Antibody Fv variants against snaclec EMS16 subunit beta-like

The starting design was an antibody Fv set against a mostly loop-built surface of the snaclec EMS16 subunit beta-like protein from Doryrhamphus excisus.

Target sequence: MKDNGVCCPEGWTQLNDRCYIVQSDRRNFSDAESICNIIGGNLASIRDAVENVVVFQLAQSENEIPAWIGLHNAFDDGMLFWTDGTVFDFSALVDPFSPGASCAVMGTAFWSAQSCGLELPFVCLRESSCYKK

Starting design: VH: QVQLKESGPGLVAPSQSLSITCTVSGFPLSSYAVNWVRQPPGKGLEWLGMIALAGLTAYNSALKSRLSISKDNSKSQVFLKMNSLHTDDTARYYCARLQRESMKYWGQGTTLTVSS VL: DIQMTQSPASLSASVGETVTITCRASGNVNIYLAWYQQKQGKSPQLLVYYASDLADGVPSRFSGSGSGTQYSLKINSLQPEDFGSYYCQHSFDGSWTFGGGTKLEIK

Structure prediction before any mutation:
């Protein structure tokens, strides 16, 4: 397949091997994930402090804080997952998930647990085409 | 039941370093963020810094060069260290557990006096 | 950094009166604002989180409101136990900065 040399689609922000975009529509967690899937990605996962700052500053600069990120406890078994399957090993959580608060929002540079039914803007992520493996 | 208790040296000379320990019980440090807050005599509350669940820290920008927060989850202890003490660092020092981005549970505080 | 300007610095009121304390942020704090009560010689106690949600055990005569840069704590029908100091605190920018405080004295 031809890679057209464009690393991220127009309007997306690149950081290394990833592209990010803020979505201003206010959606619950599952609808936000579905919209990210339609545009070729997932709700954003965050692997380190640099990605965390960039995603926060992007959402803040668009005045879309708080925003959904892809961390959830959908099985209510204490296991946390990024919707894109990235290993969960970096955390900026400031409180635990609980029944009725199983989805993560980025409200600051730190994350908190919220009801997954809350309607919020969200950050989508996709792989940059310039880092194809 | 959630409890936090601060312990420190009480009296320290200027230019020395401070080390205060917050010992917690009733919750795991691996699940909750802990803040440090101080209050000079007769004055308001001043946030010093925080250590989050996984060890990520944040500090008051005015004090950042002098502060270090760390923890030992297995001992249920959070540590505040502050270098290059001044007499205006005299205050009551609190640790507090964060919940819903606010400080729900507080220790009783420990007084530090910085005096020659 | 976002600064909090709390007013008034002191306030005297009688039992049964309604009082309002305000905080103005130097930038939008997006409802990431809490209110605390501190009685003399005691640790602070959380009253309100997320601008308007009452903490467990807080009497319903306390209420918080506001959005953006302007926030208020209202105490209806003051009781003798309500005297003390009150602090607002934001958590929006990755720090937990307090306002300067309000001392509430009961006449």
């Amino acid at each position: 397949m031809k890679d057209n040399g464009v690393c991220c689609p127009e309007g997306w922000t690149q950081l290394n091997d990833r592209c990010y975009i803020v979505q201003s529509d206010r959606r619950n967690f599952s609808d936000a994930e579905s919209i990210c899937n339609i545009i070729g990605g997932n709700l954003a996962s965050i692997r380190d402090a640099v990605e965390n700052v960039v995603v926060f500053q992007l959402a803040q600069s668009e005045n879309e804080i708080p925003a959904w990120i892809g961390l959830h406890n959908a099985f209510d078994d204490g296991m946390l997952f990024w919707t894109d399957g990235t290993v969960f090993d970096f955390s900026a959580l400031v409180d635990p998930f609980s029944p009725g608060a199983s989805c993560a929002v980025m409200g600051t540079a730190f994350w908190s647990a919220q009801s997954c039914g809350l309607e919020l803007p969200f950050v989508c992520l996709r792989e940059s085409s310039c880092y194809k493996k | 039941q959630v409890q936090l208790k601060e312990s420190g040296p009480g009296l320290v000379a200027p230019s020395q370093s401070l080390s205060i320990t917050c010992t917690v019980s009733g919750f795991p440090l691996s699940s909750y963020a802990v803040n440090w807050v101080r209050q000079p005599p007769g004055k308001g509350l001043e946030w010093l810094g925080m250590i989050a669940l996984a060890g990520l820290t944040a500090y008051n920008s005015a004090l950042k060069s002098r502060l270090s927060i760390s923890k030992d989850n297995s001992k249920s202890q959070v540590f505040l260290k502050m270098n290059s003490l001044h007499t205006d660092d005299t205050a009551r020092y609190y640790c507090a557990r964060l919940q819903r981005e606010s400080m729900k549970y507080w220790g009783q505080g420990t007084t530090l006096t910085v005096s020659s | 950094d976002i600064q909090m300007t709390q007013s008034p610095a002191s306030l005297s009121a009688s039992v049964g009166e309604t009082v309002t304390i305000t905080c103005r942020a130097s930038g939008n704090v997006n409802i990431y604002l809490a209110w605390y009560q501190q009685k003399q010689g005691k640790s602070p106690q959380l009253l309100v989180y997320y601008a308007s949600d009452l903490a467990d055990g807080v009497p319903s005569r306390f209420s918080g409101s506001g959005s953006g840069t302007q926030y208020s704590l209202k105490i209806n029908s003051l009781q003798p136990e309500d005297f003390g100091s009150y602090y607002c605190q934001h958590s929006f920018d990755g720090s937990w900065t307090f306002g300067g405080g309000t001392k509430l004295e009961i006449k």

All structures here were computed, so every effect on binding is a prediction, not a measurement. Binder residues are marked heavy or light and numbered sequentially along each chain.

The interface centered on the target's Val94 and Phe110. Heavy Ala33 and Leu98 lay against Val94; heavy Ala52, Leu56 and Ala58 and light Trp96 met Phe110; and heavy Met50 touched both. Heavy Leu53 ran along target Leu93 to Asp95, while light Asn30, Tyr32 and Phe92 covered the patch around target Ile65, Pro66 and Gly107. This design was the first incumbent, the running best on which each variant was built and against which it was judged.

Variant 1 changed heavy leucine 98 to valine, in CDR-H3, where the leucine rested on target Val94. With valine present, the predicted hold on the target stayed about the same, and the incumbent was kept. The shorter side chain still reached Val94. Hydrogen bonds appeared from heavy Ala33 and Glu101 to target Val94 and Ser112, respectively, while light Asn30 lost its bond to target Ile65, so the shifts may have canceled out.

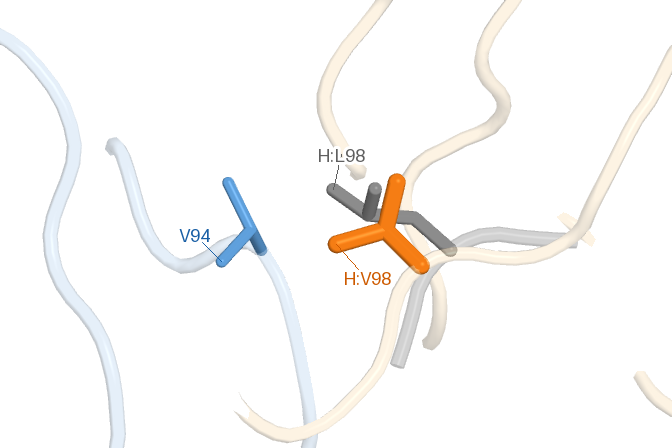
Heavy leucine 98 to valine beside target Val94, with the old side chain gray, the new one orange and the target blue. Here and below, any dashes link polar atoms that lie close in one sampled model; the text follows the consensus of the predictions, so the two can differ.

Variant 2 changed heavy leucine 56 to methionine, at a CDR-H2 contact with target Ala92 and Phe110. Per the model, this probably lowered affinity. The variant could not be placed reliably. Methionine is also hydrophobic, so leucine's branched, less flexible shape may have mattered.

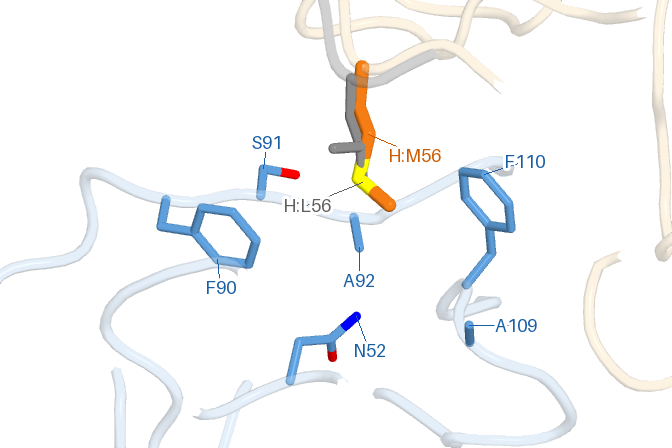
Heavy leucine 56 to methionine, near target Phe90, Ala92 and Phe110.

Variant 3 changed heavy alanine 33 to lysine, replacing a CDR-H1 methyl group that touched target Val94. Introducing it brought a large decline in predicted binding. No dependable arrangement emerged, but a long, charged side chain would plausibly fit badly against valine.

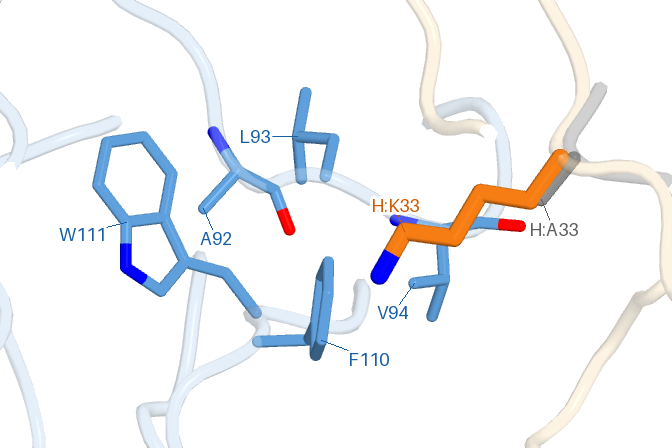
Heavy alanine 33 to lysine, overlaid on the earlier design's pose near target Val94, Phe110 and Trp111.

Variant 4 changed heavy alanine 33 to phenylalanine, at the same Val94 contact. When this change was made, computed binding went down sharply, and the placement was again uncertain. Since a charged and an aromatic replacement both fared badly, limited room seemed the likeliest cause.

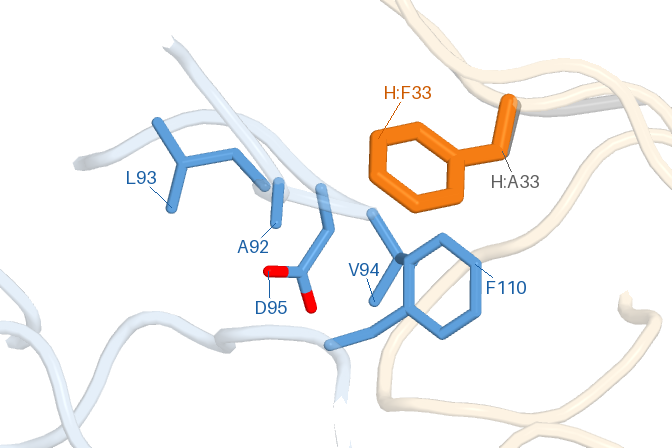
Heavy alanine 33 to phenylalanine, overlaid on the earlier design's pose near target Leu93, Val94 and Phe110.

Variant 5 changed light asparagine 30 to glycine, in CDR-L1, where the asparagine hydrogen-bonded to the backbone of target Ile65. The change was expected to weaken binding. The new contacts were unresolved, though glycine has no side chain to bond with and may have made the loop floppier.

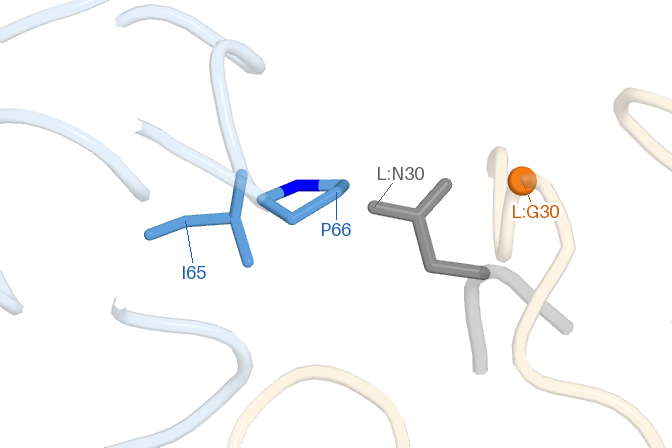
Light asparagine 30 to glycine, beside target Ile65 and Pro66.

Variant 6 changed heavy leucine 53 to glutamine and heavy leucine 56 to glutamine. The first leucine had lain along target Leu93, Val94 and Asp95, the second against Ala92 and Phe110. The variant's modeled grip loosened greatly, with no trustworthy pose. Polar amides probably suited this largely nonpolar patch poorly, though neither change could be blamed alone.

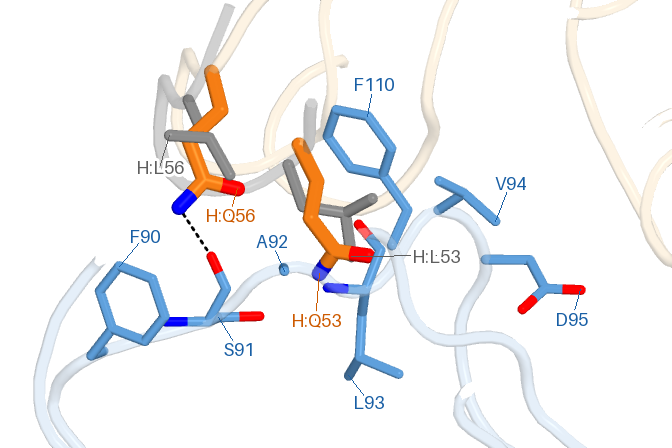
Heavy leucines 53 and 56 to glutamine, with target Phe90 through Asp95 and Phe110.

Variant 7 changed heavy methionine 50 to phenylalanine and light tyrosine 32 to serine. The methionine had bridged target Val94 and Phe110, and the tyrosine had covered Pro66 and Gly107. With both changes present, the hold was predicted to loosen substantially. The geometry stayed unsettled. Crowding by a rigid ring at the center, loss of a ring at the edge, or both could have been responsible.

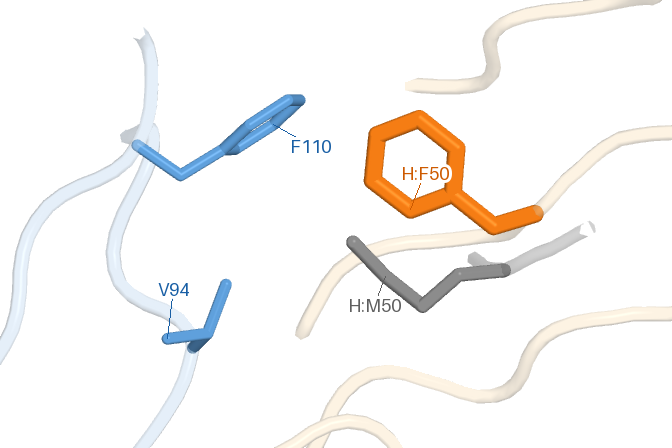
Heavy methionine 50 to phenylalanine, beside target Val94 and Phe110.

Variant 8 changed heavy alanine 52 to glycine, where CDR-H2 met target Phe110. According to the model, affinity probably fell a long way. No firm contacts could be assigned, but removing the methyl group likely cost hydrophobic packing and freed the backbone.

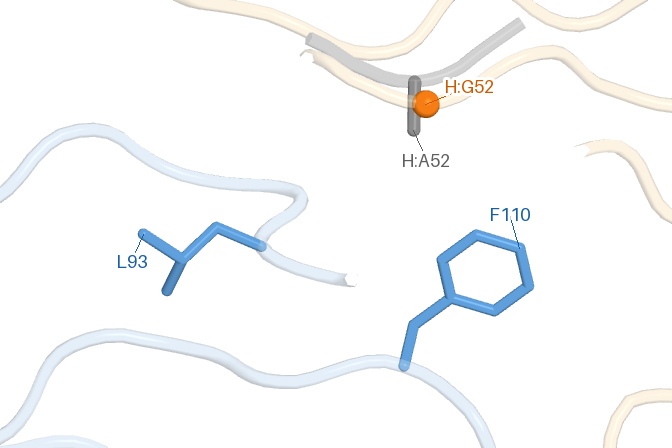
Heavy alanine 52 to glycine, near target Leu93 and Phe110.

Variant 9 changed heavy leucine 56 to tyrosine, at the contact with target Ala92 and Phe110. Introducing it gave a steep decline in computed binding and no convincing placement. The larger, flat side chain may have matched this surface less well than leucine.

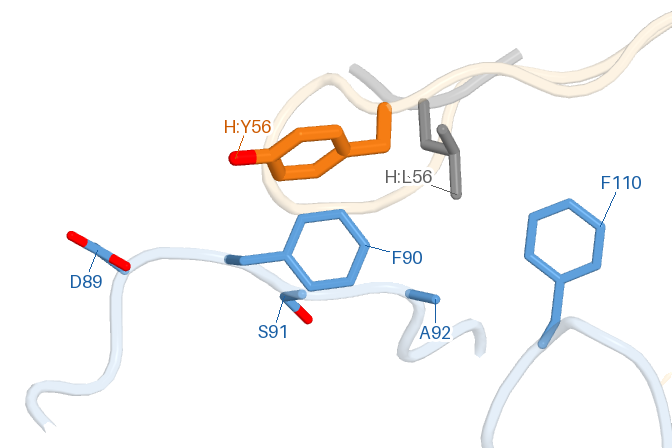
Heavy leucine 56 to tyrosine, near target Phe90, Ala92 and Phe110.

Variant 10 changed heavy serine 31 to aspartate, at a CDR-H1 position that only grazed target Asp95 and Pro96. With this change made, predicted binding went up, and the variant became the incumbent. The aspartate brushed the same residues just as lightly, so the contacts did not explain the gain.

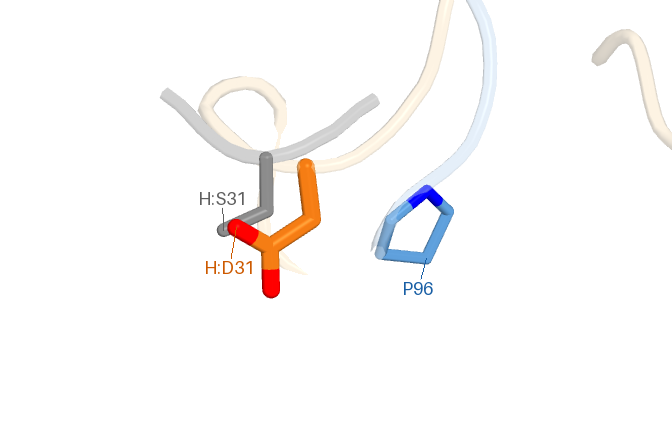
Heavy serine 31 to aspartate, beside target Pro96.

Variant 11, carrying heavy Asp31 forward, changed heavy alanine 54 to valine. In the incumbent this CDR-H2 alanine sat against target Ser91. Valine was expected to weaken binding severely. The pose was unreliable, but a branched side chain may have been too bulky there.

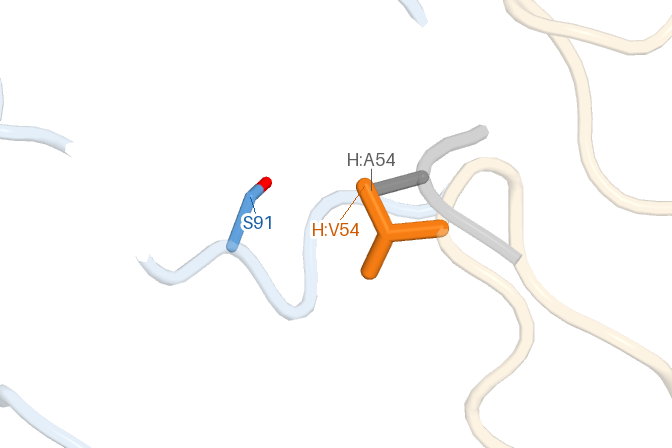
Heavy alanine 54 to valine, beside target Ser91.

Variant 12 changed heavy glutamine 99 to lysine and light tyrosine 32 to glutamate. The glutamine had no consistent target contact, and the tyrosine lay on target Gly107. This variant's predicted grip loosened markedly, and its position was uncertain. Trading an aromatic contact for a charge may have hurt, though the lysine could also have disturbed CDR-H3.

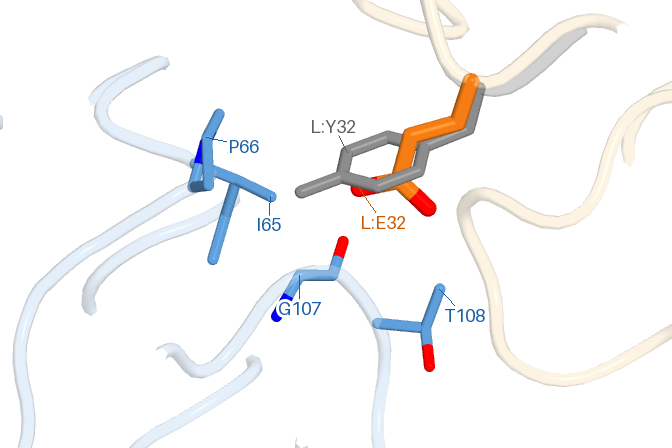
Light tyrosine 32 to glutamate, overlaid on the earlier design's pose near target Pro66, Gly107 and Thr108.

Variant 13 changed heavy alanine 54 to threonine and light tyrosine 50 to phenylalanine. The alanine touched target Ser91, while the tyrosine skimmed Gln114. With the pair in place, the modeled hold slackened greatly, leaving no clear pose. Threonine branches like valine, which fit the idea of tight space at heavy position 54, although the light change was not tested separately.

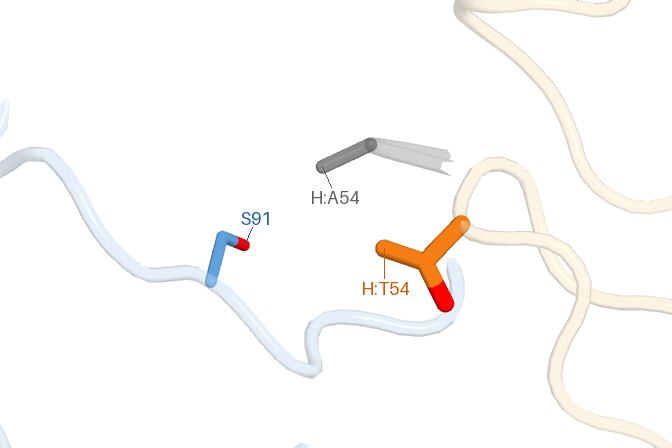
Heavy alanine 54 to threonine, beside target Ser91.

Variant 14 changed heavy leucine 56 to tyrosine and light tyrosine 32 to proline. The leucine had met target Ala92 and Phe110, and the light tyrosine Gly107. Per the model, the pair probably lowered affinity. Heavy Tyr56 kept the leucine's partners, but light Pro32 only brushed target Gly107 and Thr108, suggesting lost packing there. The contacts did not show why the decline was milder than with heavy Tyr56 alone in the earlier incumbent.

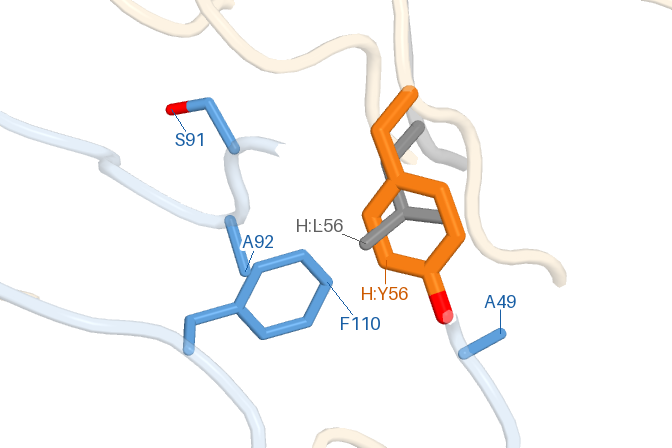
Heavy leucine 56 to tyrosine, near target Ser91, Ala92 and Phe110.

Variant 15 changed heavy alanine 52 to leucine, where the alanine touched target Phe110. Introducing it produced a large improvement in predicted binding and a new incumbent. The leucine reached target Ala92 and Val94 as well as Phe110. Nearby, heavy Leu53 traded target Leu93 for Pro96, heavy Asp31 replaced heavy Tyr32 on Pro96, and heavy Ala33 left Val94. Together with the glycine result, this suggested a hydrophobic space that alanine had only partly filled.

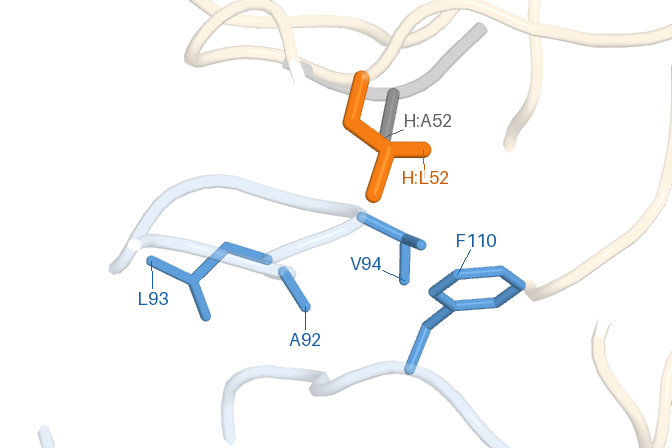
Heavy alanine 52 to leucine, with target Ala92, Leu93, Val94 and Phe110.

Variant 16, carrying heavy Asp31 and Leu52, changed heavy tyrosine 32 to arginine and light glycine 94 to glutamate. The tyrosine no longer made a stable contact, and the CDR-L3 glycine scarcely reached target Ala109 and Phe110. When both changes were made, computed binding went up, and the variant became the incumbent. Heavy Arg32 took over target Pro96 from heavy Asp31, and light Glu94 settled against Ala109 and Phe110. These charged residues may have helped through the nonpolar parts of their side chains, but their contributions were not separated.

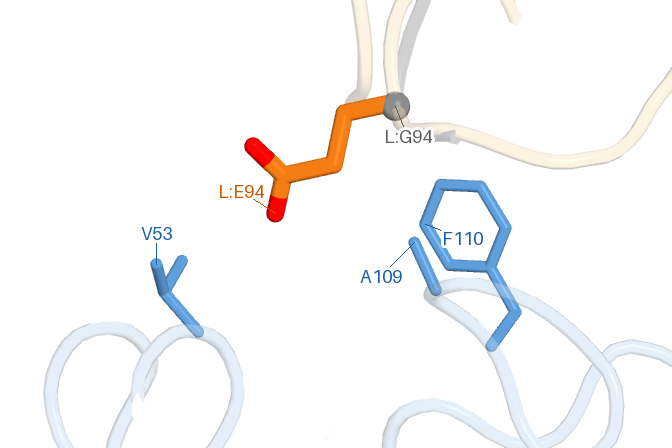
Light glycine 94 to glutamate, near target Val53, Ala109 and Phe110.

Variant 16 was the best design overall, combining heavy Asp31, Arg32 and Leu52 with light Glu94. It was predicted to bind far better than the start, and its interface was modeled with confidence.

Final design: VH: QVQLKESGPGLVAPSQSLSITCTVSGFPLSDRAVNWVRQPPGKGLEWLGMILLAGLTAYNSALKSRLSISKDNSKSQVFLKMNSLHTDDTARYYCARLQRESMKYWGQGTTLTVSS VL: DIQMTQSPASLSASVGETVTITCRASGNVNIYLAWYQQKQGKSPQLLVYYASDLADGVPSRFSGSGSGTQYSLKINSLQPEDFGSYYCQHSFDESWTFGGGTKLEIK

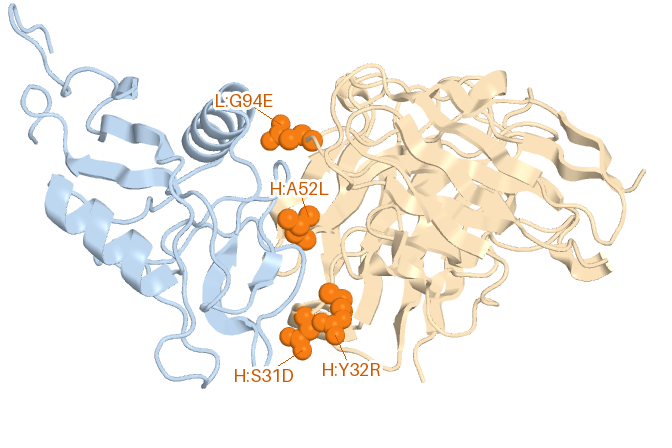
The final complex, with the target pale blue, the binder pale orange and side chains that differ from the start as orange spheres.

Overall, the predictions favored close hydrophobic packing over target Ala92, Val94 and Phe110. Leucine at heavy 52 gave the clearest gain, alongside the retained heavy Met50, Leu53, Leu56, Ala58 and Leu98 and light Trp96; valine served about equally at heavy 98. Around that core, the favored design kept light Asn30 bonded to the target Ile65 backbone, light Tyr32 on Gly107 and Thr108, and light Phe92 against Phe56, Gln60, Ile65 and Thr108. Charge was accepted at heavy 31 and, as a pair, at heavy 32 and light 94. The predictions disfavored large residues at heavy 33, branching at heavy 54, glycine at heavy 52 or light 30, and every replacement tried for heavy Leu56. On the weaker evidence of paired changes, they also argued against glutamine at heavy 53, phenylalanine at heavy 50 and removing the ring of light Tyr32.